A binder for this site has to satisfy two kinds of chemistry at once. The target, a bacterial DUF4760 domain-containing protein, presents a helical surface rich in aromatic and greasy side chains, which reward large hydrophobic partners. Scattered among them are acids and bases, which punish a charge of the wrong sign. Structures and verdicts alike are computed here, never measured, so whether any of these designs really binds is unknown.

Target sequence: MTRHFIFKNYWWLGLLLGSTSAGAAYHFGGDDRVGLVGAAIAGTLGFYYFVQQQKLSETELFHNLFTAFNARYDQMNDQLAEIADRASDLTAADRNLIVDYFNLCAEEYLFYKEGYIHRDVWRFWCRGMLWYLRRHPFRDIWHDEVKSESFYGLSFSVIEQGAA
Starting binder sequence: VSFFELLFLTLYYDFFFDLGFDELFDNQPDEEEFEEEFFRRATEYFDGNGDGFESEEEYEALREFFEIFRGVWERYRRHRERE

Modelled complex:
Amino acid sequence: MTRHFIFKNYWWLGLLLGSTSAGAAYHFGGDDRVGLVGAAIAGTLGFYYFVQQQKLSETELFHNLFTAFNARYDQMNDQLAEIADRASDLTAADRNLIVDYFNLCAEEYLFYKEGYIHRDVWRFWCRGMLWYLRRHPFRDIWHDEVKSESFYGLSFSVIEQGAA
Amino acid sequence: VSFFELLFLTLYYDFFFDLGFDELFDNQPDEEEFEEEFFRRATEYFDGNGDGFESEEEYEALREFFEIFRGVWERYRRHRERE
């Protein structure tokens, strides 16, 4: 992800670009060179500020996403495990809970595709998804739901590849 | 911009993207050992930068971050135990 590269490397990228811009402004700026050098320095500081604000925004988003995802799964966890053990006689509430879980998984995938979720976290989420999807009540409902839902592109093959 | 946001930014982009936690998540038998290993690795990472933990606030922010990854590990551990 280009964003991750910038977040790790912006300190020296800013020095390189800022120095080059200031040098060019000095050599080619003529009577205006002091002002042009000043503009190069201000632009460099603005770039640093912008990158810092983006890093902070992504960190805040990360914290909020994980807190919300963990809380949603924790609300479902015991009932999902009970459904997986029982494996029969699904109620309408059981089906709705399974669909809610698939929607949670799809939302997690959306943010993973956008680069907000650590790959190791995604791997472990996929291993949990496979644990459910290899069981008939979950597999059957998944196949029915994928006929009408895109799940942001989440598929069984995506989940298998993520779990590896 | 809060102190916690600054710490999370540092932890998110320096700690997790550089080090990876795959072995950490797989190899801990219970929550207490997961916590001990998480903080051992965090201490090694930040001590390698020459800072270590400078204040109570840095430690508490790291503990908040730990709670997030405990949730991820616990979700995985339940399925591993059933295998």

The starting binder is an 83-residue minibinder that meets the target through its helices 1, 2 and 4. Helix 1 runs past the target's H4, F7, K8, K55, L56, T59 and F62. Helix 2 sits by D120, R123 and F124, and helix 4 covers F66, Y73, E108 and W131. This design is the first incumbent, and each mutant below is built on the incumbent of its moment.

The first mutant is F8L + F16K + D26Y + Y76L. On helix 1, F8 rests against the target's T59 and H63, and F16 against H118. On helix 2, D26 touches F124 and forms a salt bridge with R127; on helix 4, Y76 covers F124 and R127. The interface with the target after these four mutations is predicted to be less stable, so the incumbent stays. The model finds no reliable placement for the new side chains. One plausible cost is the lost salt bridge to R127, but nothing here separates the four.

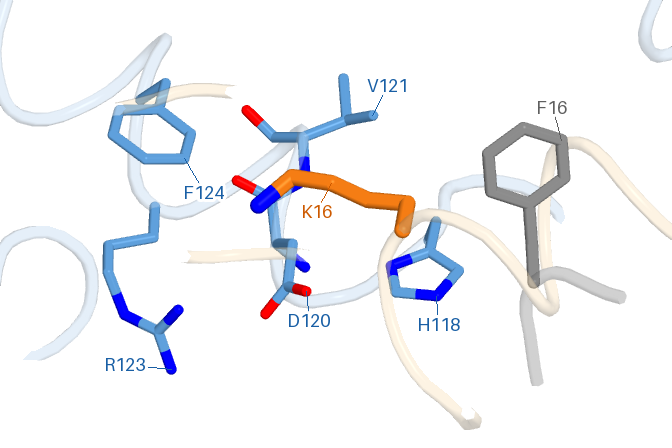
F16K in close-up, with the old side chain in gray, the new one in orange and the target's H118, D120, V121, R123 and F124 in blue. These views use one predicted model apiece and draw its polar contacts as dashes; the text follows the consensus of the predictions, so the two can differ.

The next mutant, E5R + L9F + Y12Q, stays on helix 1. E5 sits near the target's E60, a like charge. L9 lies on K55 and L56, and its backbone hydrogen-bonds to T59. Y12 lies on F62, while its side chain hydrogen-bonds to the backbone of Y116. Following these mutations, the complex is predicted to be less stable, and the incumbent stands. No trustworthy new contacts emerge. Glutamine is a polar replacement for a ring beside greasy F62, which may hurt, though the three changes arrive together.

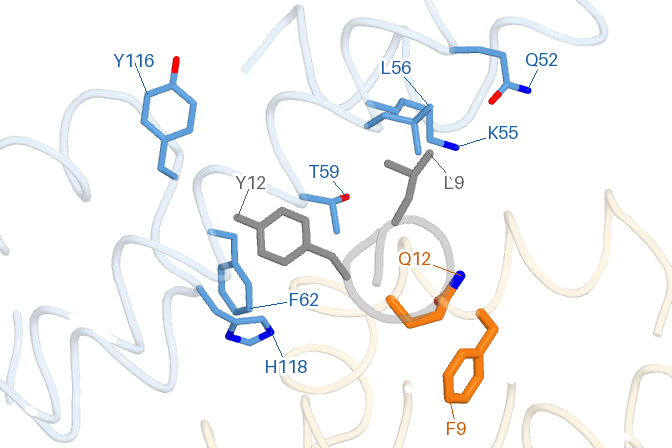
L9F and Y12Q in close-up, with the target's Q52, K55, L56, T59, F62, Y116 and H118.

F16Y + F69Y + R75L comes next. F16 touches the target's H118, and F69, on helix 4, touches F62. R75, also on helix 4, lies along Y73 and W125 and pairs with E108 in a salt bridge. What this variant does to binding, relative to the incumbent, is reduce it, according to the prediction. The incumbent is kept. The new contacts cannot be read with any certainty, but leucine has no charge to offer E108, a likely part of the loss.

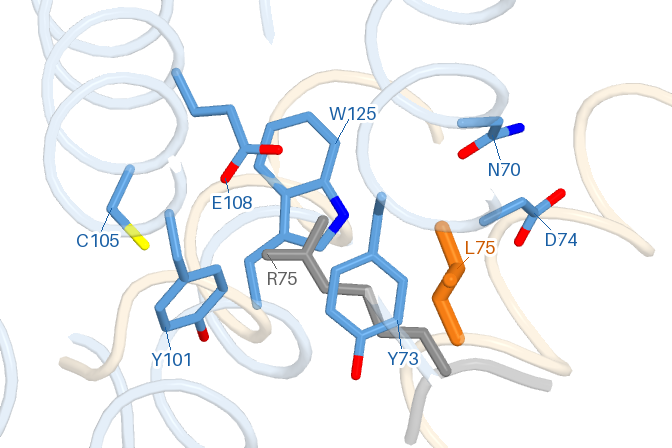
R75L in close-up, with the target's N70, Y73, D74, Y101, C105, E108 and W125.

The mutant L9Y + F17W + D22Y touches two helices. L9 contacts the target's K55 and L56, with its backbone bonded to T59. F17, further along helix 1, contacts only H4. D22, on helix 2, bridges to R123 but sits close to D120, another acid. Here's my read on the trio: probably a gain in predicted affinity, and it becomes the incumbent. W17 now reaches H4, Y116, I117 and H118, and its backbone hydrogen-bonds to H118. Y22 lies against R123, F124 and R127, while Y9 keeps only L56. Larger aromatic surface, plus the removal of an acid beside D120, plausibly helps, with the credit shared.

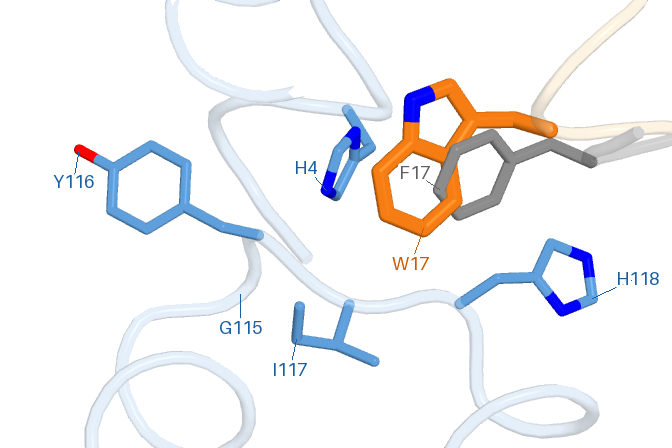
F17W in close-up, with the target's H4, G115, Y116, I117 and H118.

F8K + H79F follows. In the new incumbent F8 has no lasting contact with the target. H79, on helix 4, hydrogen-bonds to the target's Y73 and lies against G128, W131 and Y132. The interface after these two mutations is predicted to be about as stable as before, so the incumbent does not change. K8 also makes no lasting contact, and F79 keeps G128 and W131 without the hydrogen bond. A ring still faces W131, which may be why little is lost.

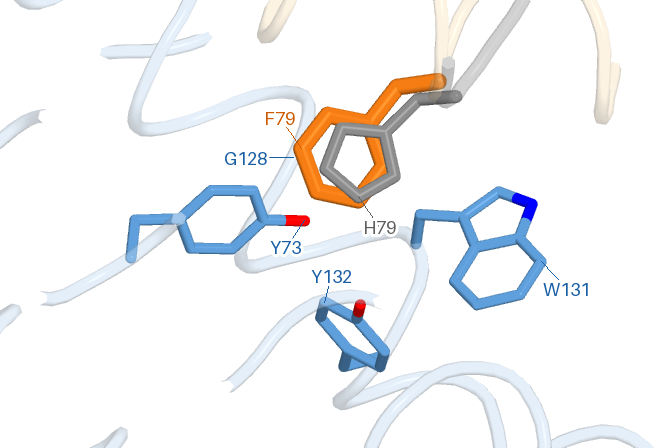
H79F in close-up, with the target's Y73, G128, W131 and Y132.

Now consider Y13L + L19R + R75K + Y76F. Y13, on helix 1, hydrogen-bonds to the target's H4 and covers F7, K55 and E58. L19, at the end of that helix, only grazes H118 and D120. On helix 4, R75 holds its salt bridge with E108, and Y76 touches F124. Following these mutations, the complex is predicted to be much less stable, and the incumbent remains. The model cannot place the new side chains dependably. Leucine offers neither the ring nor the hydrogen bond of Y13, which is one likely cost among four changes.

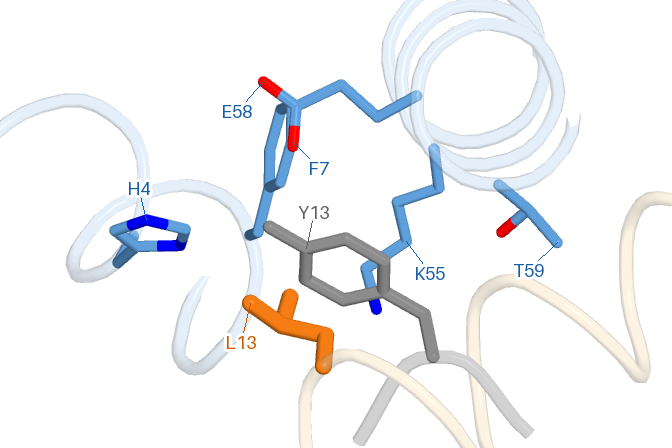
Y13L in close-up, with the target's H4, F7, K55, E58 and T59.

The mutant Y9F + T10Q + D18R + I68R spans helices 1 and 4. Y9 touches the target's L56. T10 touches K55 and bonds to it through its backbone. D18 forms a salt bridge with K8. I68 nestles among F62, H63 and F66, its backbone bonded to N70. What this variant does to binding is reduce it sharply, by prediction, and the incumbent holds. Its pose is too uncertain to interpret contact by contact. D18R sets a positive charge against K8, and I68R puts another among greasy rings; either could be damaging.

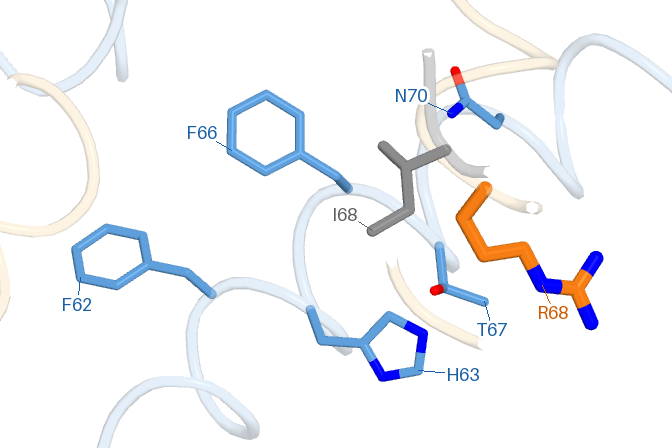
I68R in close-up, with the target's F62, H63, F66, T67 and N70.

Y12F + V72I is a quieter pair. Y12, on helix 1, has no lasting contact in the incumbent, and V72, on helix 4, fits against the target's F66 and V121. Here's my read on it: probably a large gain in predicted affinity, and this mutant takes over as incumbent. F12 now meets T59 and F62, and I72 keeps both of its partners. Y9 also gains contact with T59 and E60, and its backbone bonds to T59. Both changes make the binder greasier against a greasy surface, a plausible reason, though their shares are unknown.

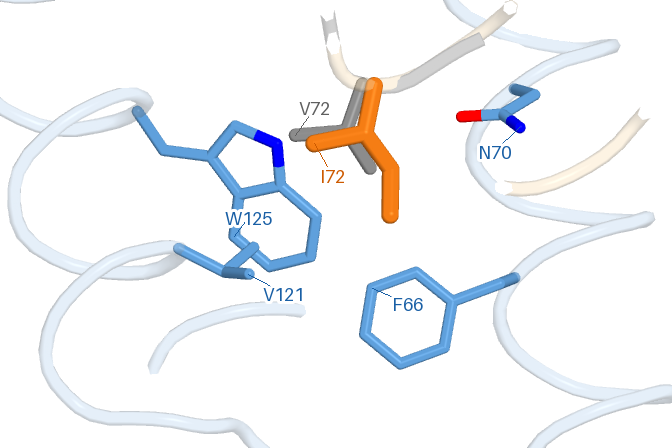
V72I in close-up, with the target's F66, N70, V121 and W125.

L19R + Y22M + F25L + R82W works mostly around helix 2. L19 grazes the target's H118. Y22 contacts D120, R123 and F124 and hydrogen-bonds to R127, and its neighbor F25 contacts F124. R82, on helix 4, lies on W131. The interface after these mutations is predicted to be far less stable, so the incumbent stays. No dependable new contacts can be described. Two aromatic rings near F124 are gone at once, which probably matters, but the changes are not separated.

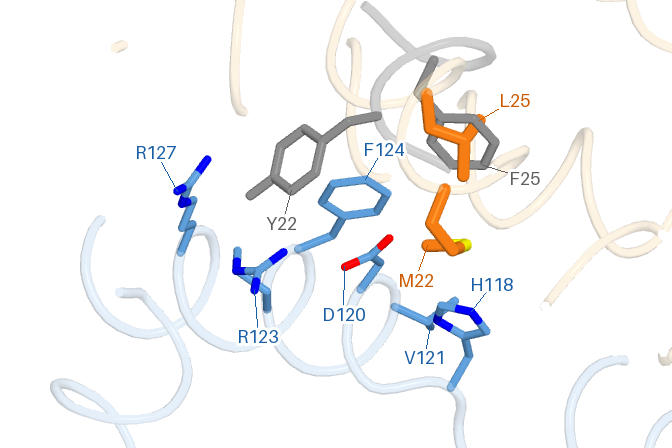
Y22M and F25L in close-up, with the target's H118, D120, V121, R123, F124 and R127.

V1M + L6E + F16T + H79F combines the chain's start with both long helices. V1 touches the target's L56, L6 touches Q52 and L56, and F16 touches F62 and H118. H79 bonds to Y73 and covers G128, W131 and Y132. Following these mutations, the complex is predicted to be less stable, and the incumbent is retained. F79 keeps its three neighbors but not the hydrogen bond. E6 bonds to Q53 and still meets L56, M1 has only faint contact, and T16 merely brushes H118. Small, polar threonine is a poor substitute for a ring beside F62, so F16T is a reasonable suspect.

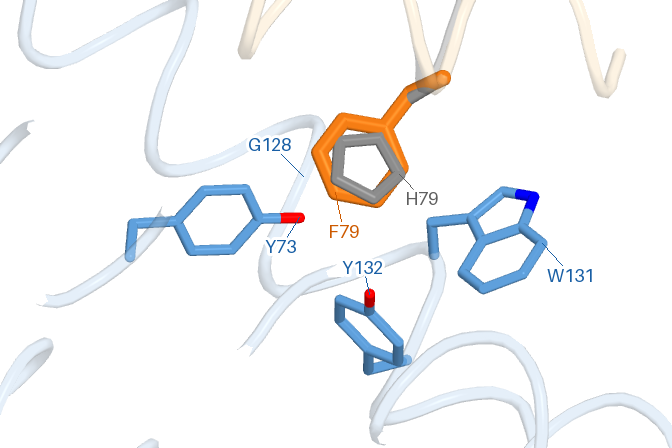
H79F in close-up, with the target's Y73, G128, W131 and Y132.

In L6F + F21Y, L6 contacts the target's Q52 and L56, and F21, at the start of helix 2, sits among H118, D120, V121 and F124. What this variant does to binding is predicted to be essentially nothing, and the incumbent carries on. F6 adds Q53 to its contacts, and Y21 keeps all four of its neighbors, while Y9 loses touch with T59 and E60. Both positions stay large and mostly hydrophobic, which fits the small effect.

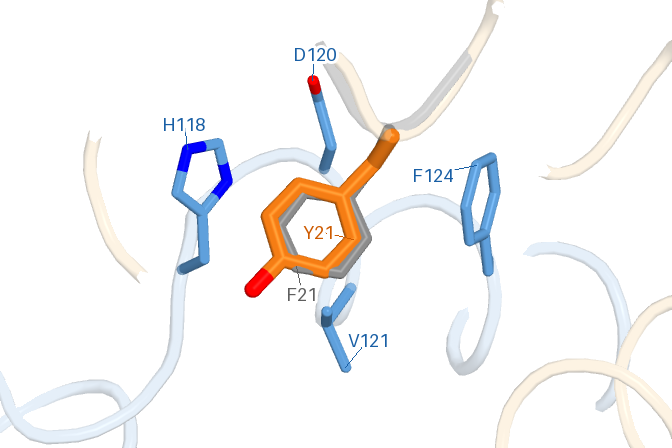
F21Y in close-up, with the target's H118, D120, V121 and F124.

Y13R + W17Y alters two aromatic positions on helix 1. Y13 bonds to the target's H4 and lies over H4, F7, K55 and E58. W17 covers H4, G115, Y116, I117 and H118. Here's my read on the pair: probably a large loss in predicted affinity, and the incumbent stays. The modelled placement is unreliable. Arginine brings a positive charge close to K55, a likely penalty, while W17Y gives up some aromatic surface; the two are not tested apart.

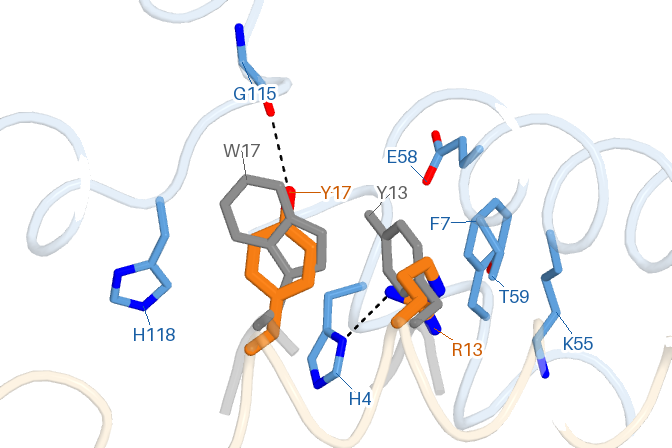
Y13R and W17Y in close-up, with the target's H4, F7, K55, E58, T59, G115 and H118.

The mutant Y9I + L19I + F21N + R78Y is spread widely. Y9 meets the target's L56, T59 and E60, with its backbone bonded to T59. L19 grazes H118, and F21 sits among H118, D120, V121 and F124. R78, on helix 4, touches N77 and forms a salt bridge with the target's D78. The interface after these mutations is predicted to be much less stable, leaving the incumbent in place. The new contacts are unclear. Asparagine puts a small polar group where a ring met V121 and F124, perhaps the clearest liability of the four.

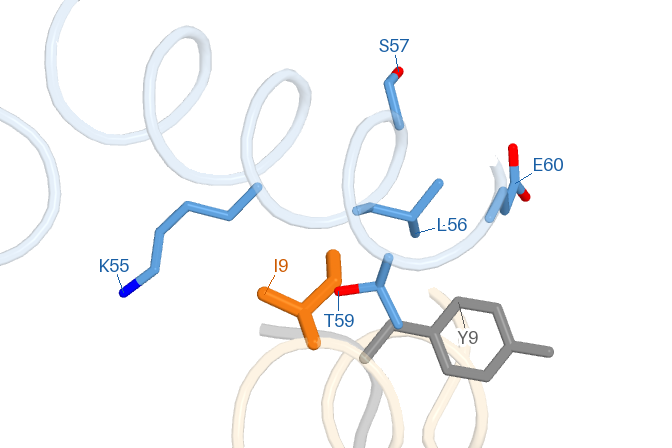
Y9I in close-up, with the target's K55, L56, S57, T59 and E60.

E5D + F12L makes two modest changes on helix 1. E5 only skims the target's L56, while F12 rests on T59 and F62. Following these mutations, the complex is predicted to be about equally stable, so the incumbent is unchanged. Neither D5 nor L12 holds a lasting contact. Elsewhere Y13 gains a hydrogen bond to E58, while Y9 loses its backbone bond to T59. Leucine is still hydrophobic, which may explain why position 12 tolerates it.

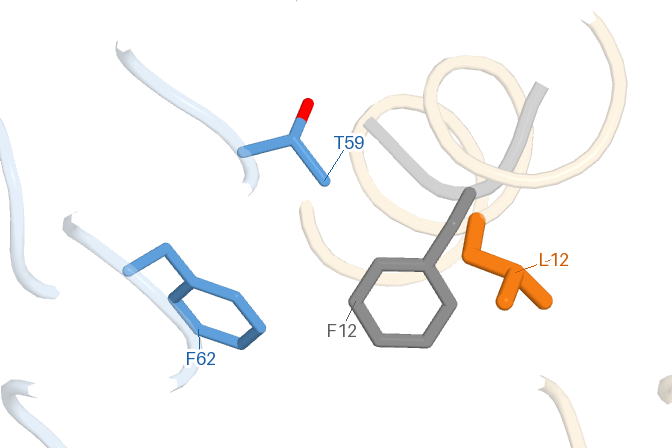
F12L in close-up, with the target's T59 and F62.

V1M + F8K + L19V + H79F gathers several positions. V1 touches the target's L56, F8 has no lasting contact, and L19 grazes H118. H79 bonds to Y73 and covers G128, W131 and Y132. What this variant does to binding, by prediction, is improve it, and it becomes the incumbent. M1 and K8 make no lasting contact, V19 still grazes H118, and F79 keeps its three neighbors without the hydrogen bond. Y13 gains a bond to E58, but Y9 loses its backbone bond to T59. These contacts do not explain the gain, and F8K + H79F made little difference as a pair earlier.

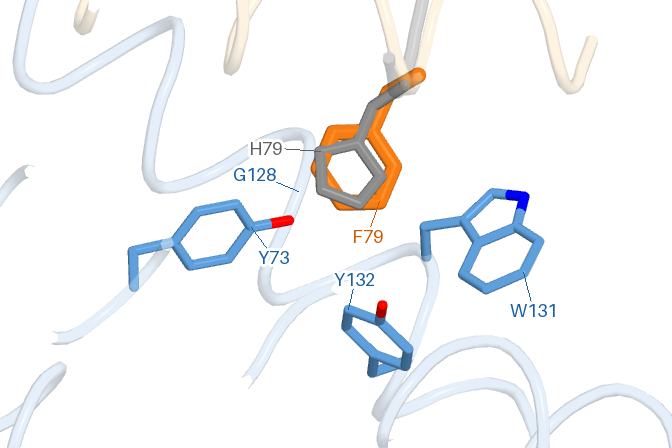
H79F in close-up, with the target's Y73, G128, W131 and Y132.

In F21L + P29D, F21 again sits among the target's H118, D120, V121 and F124, and P29 lies in a loop away from the target. Here's my read on it: probably a loss in predicted affinity, and the incumbent stays. L21 keeps H118 and D120 but no longer reaches V121 or F124, and D29 touches nothing on the target. The smaller, ringless side chain is the likelier cause, though a loop change could also act through the fold.

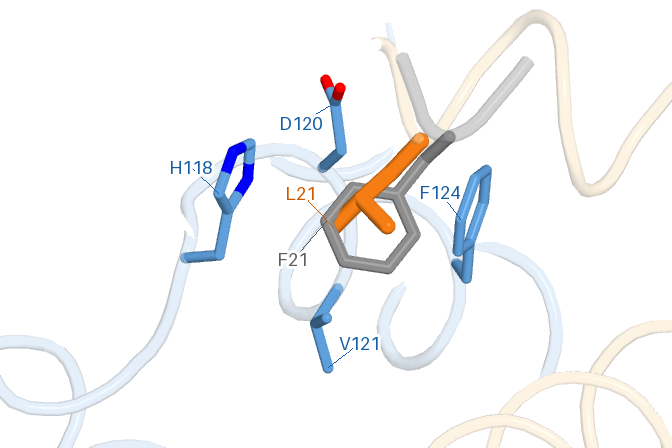
F21L in close-up, with the target's H118, D120, V121 and F124.

S55T + R78W pairs a loop position that makes no target contact with R78 on helix 4, which touches the target's N77 and bridges to its D78. The interface after these mutations is predicted to be more stable, and this mutant becomes the incumbent. T55 remains out of contact. W78 gives up the salt bridge and lies on A81 and W131 instead. Aromatic contact with W131 plausibly outweighs the lost charge pair, although S55T cannot be excluded as a contributor.

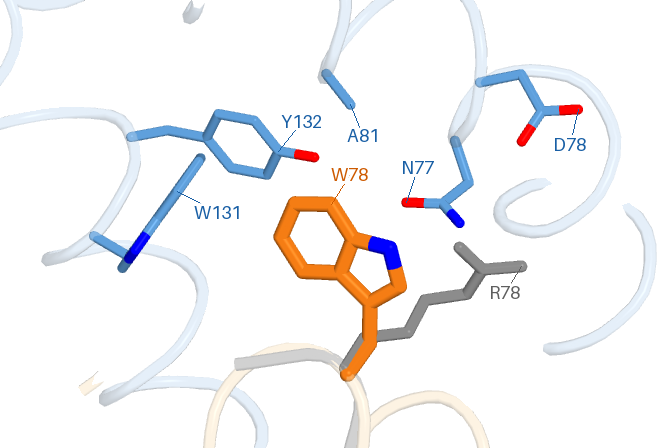
R78W in close-up, with the target's N77, D78, A81, W131 and Y132.

The mutant F16S + E23G + A61I + W78F tests four positions. F16 is surrounded by the target's F62, F66, H118 and V121. E23, on helix 2, and A61, on helix 4, have no lasting contact, and W78 lies on A81 and W131. Following these mutations, the complex is predicted to be less stable, and the incumbent stands. F78 keeps both partners and adds Y132, and the backbone of G23 bonds to D120. S16 retains only F62. Losing most of the F16 contacts to a small polar residue is the likeliest cost, though not an isolated one.

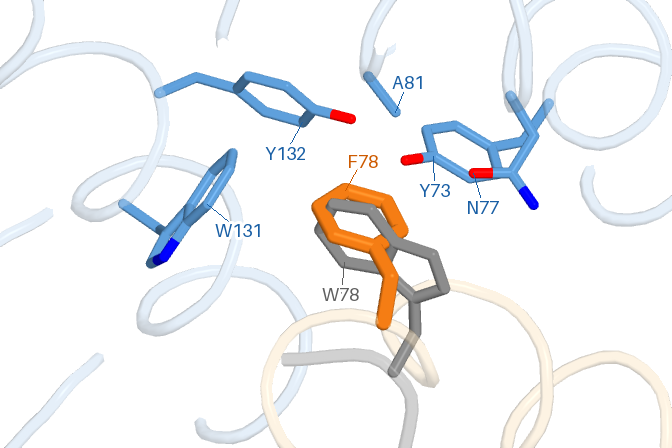
W78F in close-up, with the target's Y73, N77, A81, W131 and Y132.

The best design is therefore the S55T + R78W mutant, with everything it inherited. It is predicted to bind far better than the starting design.

Final binder sequence: MSFFELLKYTLFYDFFWDVGFYELFDNQPDEEEFEEEFFRRATEYFDGNGDGFETEEEYEALREFFEIFRGIWERYRWFRERE

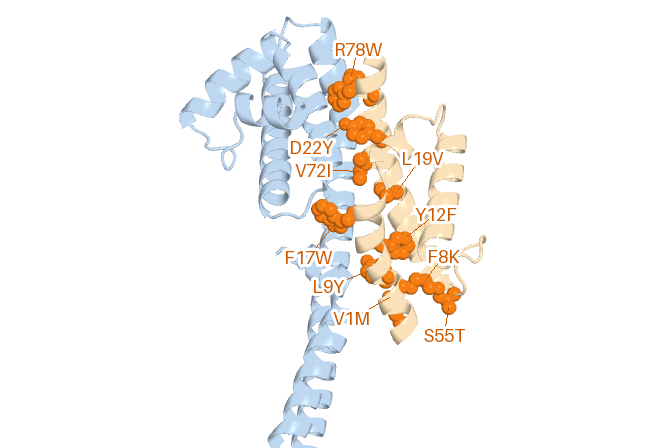
The whole final complex, with the target in pale blue, the binder in pale orange and the side chains that differ from the start as orange spheres.

What do the predictions favor against this target? Above all, they favor large aromatic side chains on helix 1. Y13 serves H4, F7, K55 and E58, and both replacements, leucine and arginine, appear in much weaker mutants. F16 fills the space between F62, F66, H118 and V121; lysine, tyrosine, threonine and serine there all belong to losing combinations. W17 spans H4 and the loop from G115 to H118. Position 12 wants something hydrophobic: phenylalanine and leucine both do well, while glutamine appears in a weaker mutant.

Helix 2 needs rings near F124. At position 21 phenylalanine and tyrosine look interchangeable, while leucine and asparagine come with losses. Y22 arrives with a gain in place of an acid near D120, and F25 is best left aromatic on present evidence.

On helix 4, I68 and I72 supply greasy contact to H63, F66 and V121. Further along, F79 and W78 cover the patch around W131, where the predictions tolerate losing a hydrogen bond and a salt bridge.

Charge matters where it has a partner: D18 faces K8, and R75 faces E108. Replacements at both positions occur only in weaker mutants, including lysine at 75, which keeps the charge. The things to avoid are a positive charge near K8 or K55, a charged or small polar residue among the phenylalanines, and arginine at position 19, which appears in two much weaker mutants. Most of these mutations were tried in company, so each lesson is a well-supported suspicion, not an isolated effect.